Designing a minibinder for a bacterial DUF4065 domain-containing protein

Target sequence: MKALYVAKYILAKCTNDGHPISNLQLQKILYYIQYEFLTKYDEPLFEDDFEAWKFGPVIPSIYYKYCAGGSLKIISNDNADEDFNDLYLNQKYVIDEIVEKQRIKYPWNLVNEVHKKNKAWDKVFSQGAGSGKIIQQKDIKENGF

Starting binder, 63 residues: MSEEVKETFEEAEPIVREMFSSDDPIHQQYADQYDAAGDNDNARQAVIYNYAFFVEAEEKARR

Here is the predicted structure of the unmutated complex.
């Protein structure tokens, strides 16, 4: 499915839970989710690719959609329980667990975790030489964390 | 390693100056959040990281 659909679910959940999140948190949470589906279910949840940016893996189209308005906390008007029927119940349980664990972390903790030396982001970013290059799904699965 | 995170943290003063000196309303929203954090170091650091991330995104959009 599209990463934007998953992103809208995450934002709806966080707003509905009274814990809205920033764009940086959203990007890192999407990376954790994709890693979990690649490793646990041997398939991606969404088709969109991550790029290696200075502050970690990013899906640019999603970042630019939510960067207007100052990018503080992103508020959703959607209903996480009713508006996301293309996600199976077991997929929502996996997503919810990751979101609840990761959204309470400080931004520097999220960035530090994806920046681990010799992991997928680090190898692609290559101290800046690989900035903007795609982090392949196989690399996320084998070496994402 | 977390070297890039550490470097961003250690370079906080130029980032804070850019935040407050910009005429762009979006940049000023970050400046307002930085001021609102007061003496809360963790809240101030969170604003700096979110702002630095936003600046990176602006630069990539212009390329």

The site on the target is rich in aromatic residues, with Trp53, Phe55, Tyr63 and Tyr64 in one region, Tyr106, Pro107 and Trp108 in another, and a loop bearing Gly70 and Leu72. The binder's third helix makes most of the starting contacts, helped by the first two. All structures here are computed, and every binding outcome is judged from those models rather than measured. Each variant makes swaps in the running best binder and is compared with it.

What does Ala46Val/Ala57Gly, in the third helix, do? Result: It is predicted to strengthen binding greatly and becomes the running best. Ala46 touched only target Pro107, while the larger Val46 also reaches Tyr106 and Trp108. Gly57 gives up alanine's packing but adds a backbone hydrogen bond to target Tyr63, as does binder Phe53. Losing the methyl may let the helix sit closer, though either swap could account for the gain.

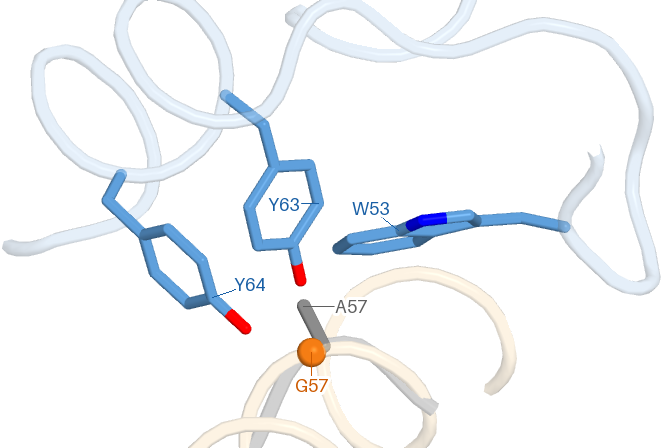
Ala57Gly beside target Trp53, Tyr63 and Tyr64, with the old side chain gray, the new one orange and target residues blue. Dashes in these pictures mark polar contacts in a single prediction; the description keeps to bonds found in a majority of the models.

How does Phe53Leu/Lys60His fare? Result: Predicted binding is sharply reduced, and the variant is dropped. Leu53 keeps target Leu24 and Tyr63 and picks up Trp53, but loses the phenyl ring's contacts with Asn23, Gln27, Phe55 and Val58. His60 lacks lysine's hydrogen bond to target Ser131. An underfilled pocket around the leucine is a plausible cause.

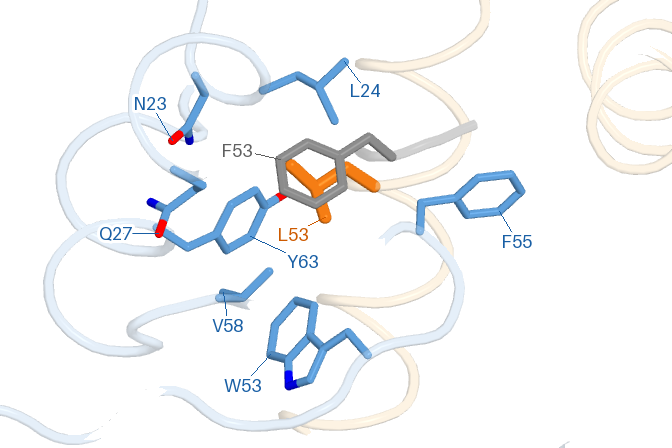
Phe53Leu among target Asn23, Leu24, Gln27, Trp53, Phe55, Val58 and Tyr63.

What comes of Gln29Ala/Phe54His/Lys60Ile? Result: The modelled interface improves, making this the running best. Ala29, in the second helix, still rests on target Gly70. His54 retains phenylalanine's contacts, and its polar ring adds a hydrogen bond to the backbone of target Cys67. Ile60 stays against target Trp53 without bonding to Ser131, so that bond appears dispensable. The swaps' separate contributions are unknown.

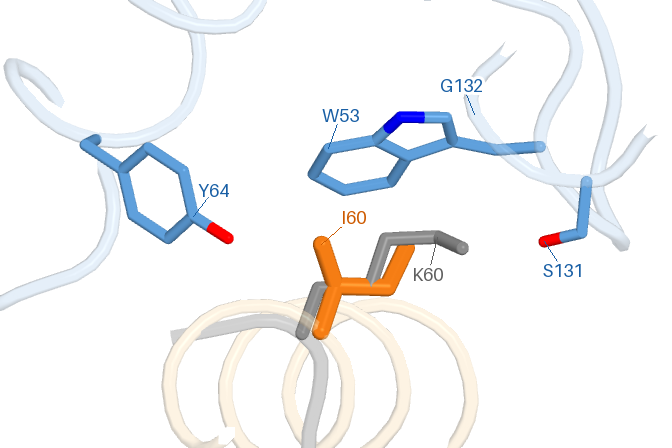
Lys60Ile with target Trp53, Tyr64, Ser131 and Gly132.

Does Ser2Lys, near the binder's N-terminus, matter? Result: Predicted binding is essentially unchanged, so serine stays. Ser2 hydrogen-bonds to target Asn112 and His115, whereas lysine finds no lasting partner. Bonds from this probably flexible end seem to be worth little.

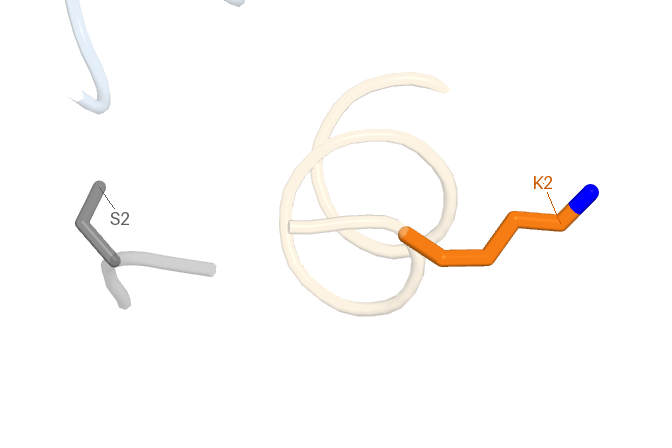
Ser2Lys, with the old binder laid onto the new pose and no target residue near enough to draw.

What about Glu4Pro in the first helix? Result: The modelled interface holds about level, and the swap is not kept. Glu4 lies against target Lys54 and His115; Pro4 instead meets Trp108, as does binder Lys6. Proline is often tolerated at the start of a helix, and here the old and new contacts may balance.

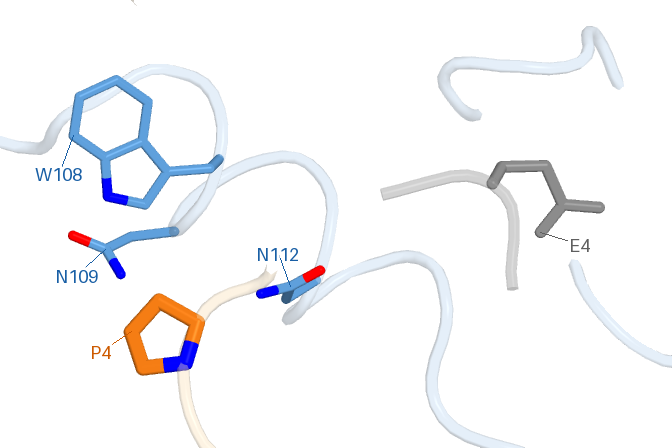
Glu4Pro near target Trp108, Asn109 and Asn112, with the old binder laid onto the new pose.

Where does Val5Ile/Asn42Leu/Phe53Trp lead? Result: The modelled interface deteriorates badly, and the variant is discarded. No reliable pose emerges, so only the old contacts offer clues. Val5 sat against target Val111 and Asn112, and Asn42 made a hydrogen bond to target Tyr106 that leucine's side chain cannot supply. Tryptophan may also be too bulky for the pocket that held binder Phe53.

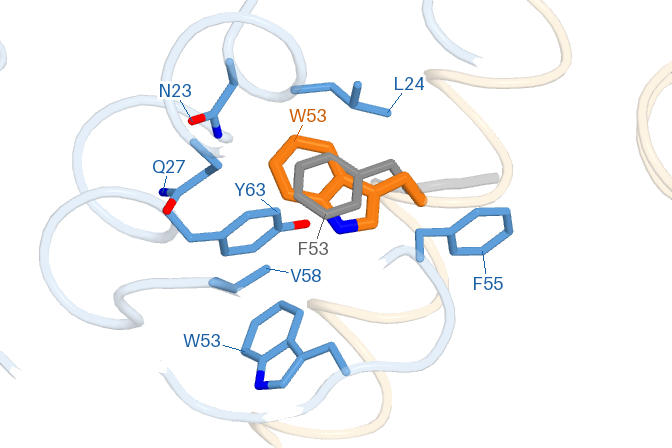
Phe53Trp with target Asn23, Leu24, Gln27, Trp53, Phe55, Val58 and Tyr63.

What happens with Gly57Tyr alone? Result: It is predicted to weaken binding greatly, so glycine stays. The model cannot place this binder with confidence. Gly57 brings its backbone within hydrogen-bonding distance of target Tyr63 and Tyr64, which probably leaves no room for a large ring.

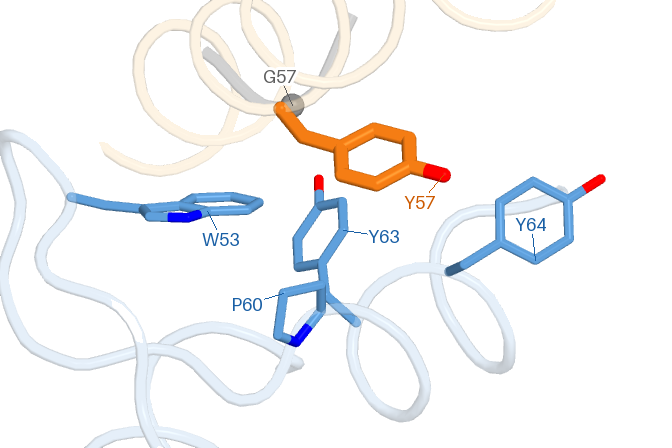
Gly57Tyr with target Trp53, Pro60, Tyr63 and Tyr64.

How does Phe9Ile/Gln45Met/Glu56Tyr compare? Result: Predicted binding is reduced, and the running best stands. Ile9 loses phenylalanine's contact with target Trp108, while Met45 touches that ring as glutamine did. Tyr56 gains packing on target Phe55 and a hydrogen bond to Ser131, but loses glutamate's bond to the Phe55 backbone. Binder Phe53 and Gly57 also lose their backbone bonds to target Tyr63, suggesting that the helix shifts.

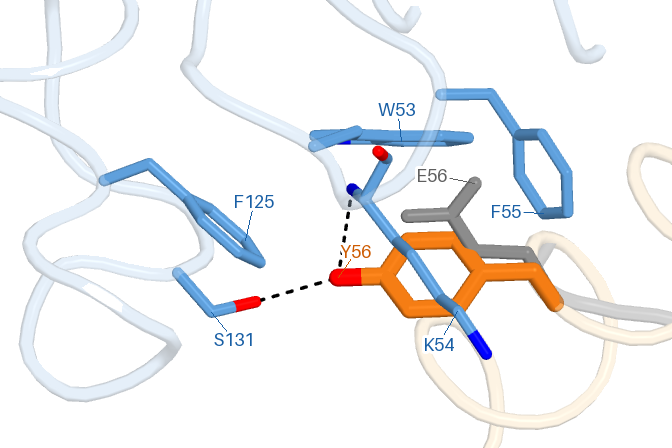
Glu56Tyr with target Trp53, Lys54, Phe55, Phe125 and Ser131.

What is the effect of Thr8Val/Ala52Leu/Gly57Ala? Result: The modelled interface deteriorates, and none of the swaps is kept. Val8 meets target Phe55, which threonine only grazed, and Leu52 touches it as alanine did. Ala57 packs against target Trp53, Tyr63 and Tyr64, but it and binder Phe53 lose their backbone bonds to Tyr63. These bonds first appeared with Gly57, hinting that even a methyl props the helix away.

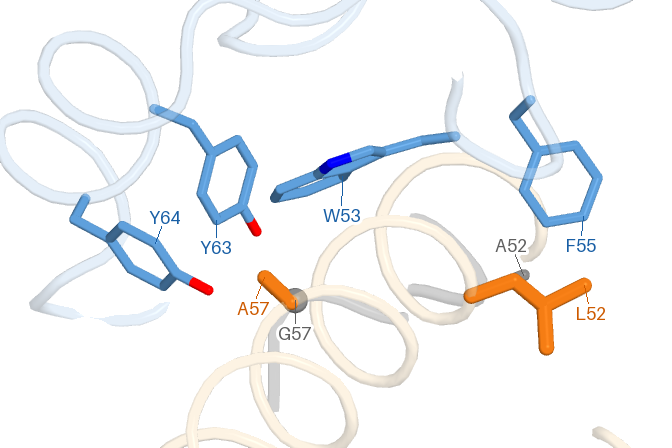
Gly57Ala and Ala52Leu with target Trp53, Phe55, Tyr63 and Tyr64.

What does Glu4Met/Ala29Lys/Glu56Leu bring? Result: Predicted binding falls steeply, and the variant is set aside. Its pose is too uncertain to show new contacts. Leucine cannot reproduce Glu56's side-chain hydrogen bonds to the backbone of target Lys54 and Phe55, and Lys29 may crowd target Gly70. Position 4 already tolerated proline, making it a less likely cause.

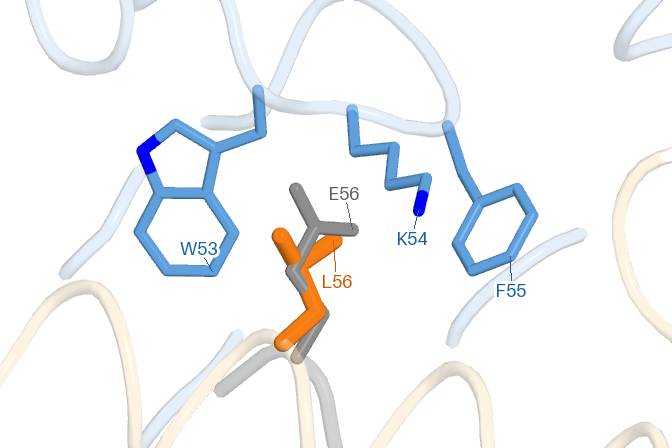
Glu56Leu with target Trp53, Lys54 and Phe55.

How does the binder respond to Phe9Val/Ile60Val? Result: Predicted binding hardly moves, and the running best is retained. Position 9 trades target Trp108 for Phe55, and Val60 touches target Trp53 as isoleucine did. Both positions appear to accept a smaller hydrophobic side chain.

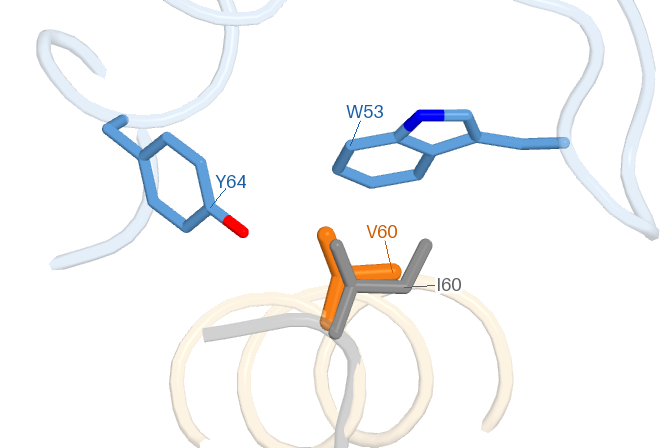
Ile60Val with target Trp53 and Tyr64.

What follows from Gln33His/Phe53Tyr/Gly57Ala? Result: It is predicted to weaken binding severely and is dropped. There is no dependable pose to inspect. Histidine may miss Gln33's hydrogen bonds to the backbone of target Gly70 and Leu72, Tyr53 could force a hydroxyl into a snug pocket, and Ala57 restores the suspect methyl. These possibilities cannot be separated.

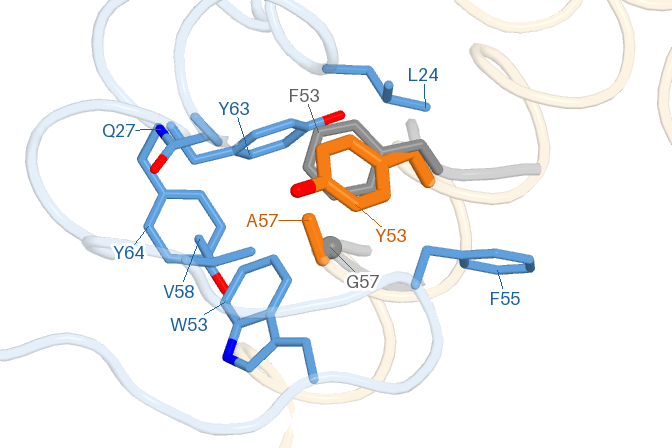
Phe53Tyr and Gly57Ala with target Leu24, Gln27, Trp53, Phe55, Val58, Tyr63 and Tyr64.

And Ser2Asp? Result: The modelled interface is neither better nor worse to any real degree, and serine remains. Like lysine, aspartate gives up the contacts with target Asn112 and His115 and forms no stable replacements. Either charge seems acceptable here.

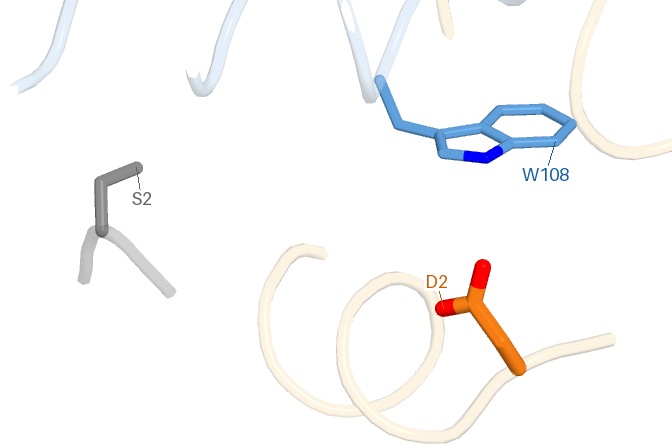
Ser2Asp with target Trp108, the old binder laid onto the new pose.

How does Val5Leu/Val46Leu turn out? Result: Predicted binding is much reduced, so both valines stay. Leu5 no longer holds target Val111 and Asn112. Leu46 keeps target Pro107 and Trp108 but loses Tyr106, and binder Gln33 stops packing against target Leu72. Valine's compact, branched shape may fit one or both places better than the longer leucine.

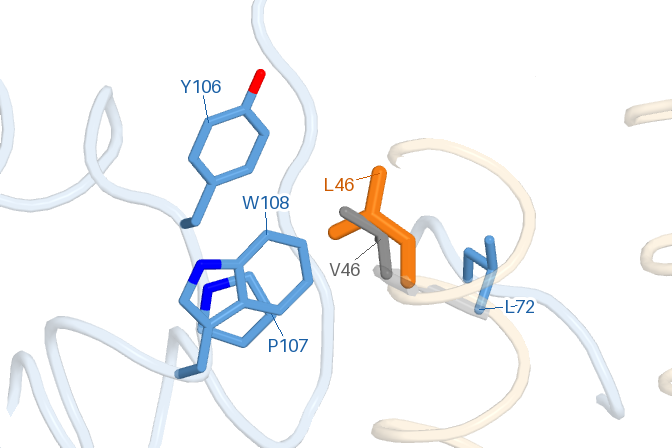
Val46Leu with target Leu72, Tyr106, Pro107 and Trp108.

What does Ala52Leu/Gly57Asp/Arg63Lys do? Result: The modelled interface deteriorates sharply, and the variant is not carried forward. The binder has no trustworthy pose. Arg63, at its C-terminus, only brushed target Ser131, and Leu52 was accommodated beside target Phe55 in an earlier model. Suspicion falls on Asp57, which would put bulk and charge where glycine approaches target Tyr63 and Tyr64.

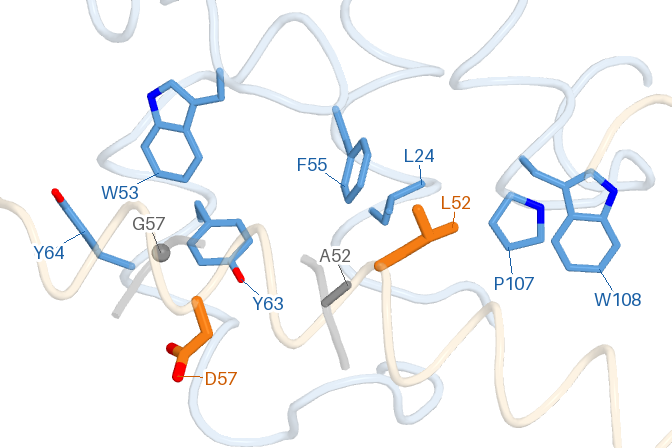
Gly57Asp and Ala52Leu with target Leu24, Trp53, Phe55, Tyr63, Tyr64, Pro107 and Trp108.

What difference does Tyr49Phe, in the third helix, make? Result: Predicted binding is improved, and this becomes the running best. Both rings lie against target Phe55, Pro107 and Trp108. The tyrosine hydroxyl had no hydrogen-bond partner on the target, so removing it may suit this nonpolar patch. Farther along the helix, binder Ala61 gains a backbone hydrogen bond to target Tyr64.

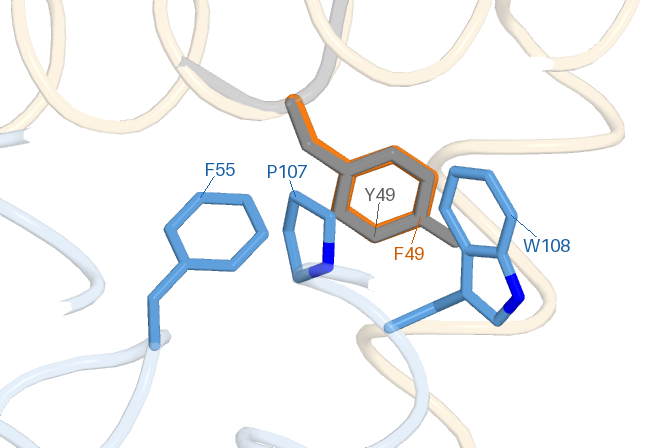
Tyr49Phe with target Phe55, Pro107 and Trp108.

The best design overall carries Gln29Ala/Ala46Val/Tyr49Phe/Phe54His/Ala57Gly/Lys60Ile. Its interface is modelled with confidence, and its predicted binding is far better than that of the starting binder.

Final sequence: MSEEVKETFEEAEPIVREMFSSDDPIHQAYADQYDAAGDNDNARQVVIFNYAFHVEGEEIARR

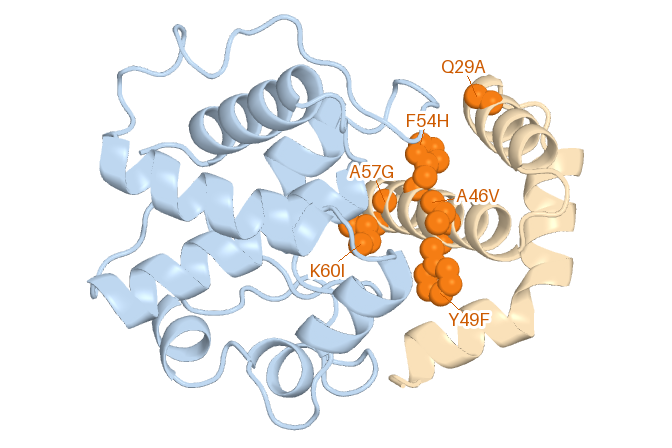
The whole final complex, with the target pale blue, the binder pale orange and side chains that differ from the start as orange spheres.

For this target, the predictions favor a closely seated third helix. Single swaps give the clearest evidence, supporting phenylalanine over tyrosine at binder position 49 and glycine over tyrosine at 57. Combined swaps suggest keeping Phe53 in the pocket lined by target Leu24, Val58 and Tyr63, a compact valine at 46 against target Tyr106, Pro107 and Trp108, and valine at 5. Around this core, the favored design has hydrogen-bonding side chains at Gln33, Asn42, His54 and Glu56, a small residue at 29 and a branched hydrophobic one at 60. Binder positions 2, 4 and 9 look more forgiving. The models argue for avoiding any side chain at 57, replacements for Phe53, larger residues in place of the valines at 5 and 46, and swaps that give up hydrogen bonds to the target's loop backbone.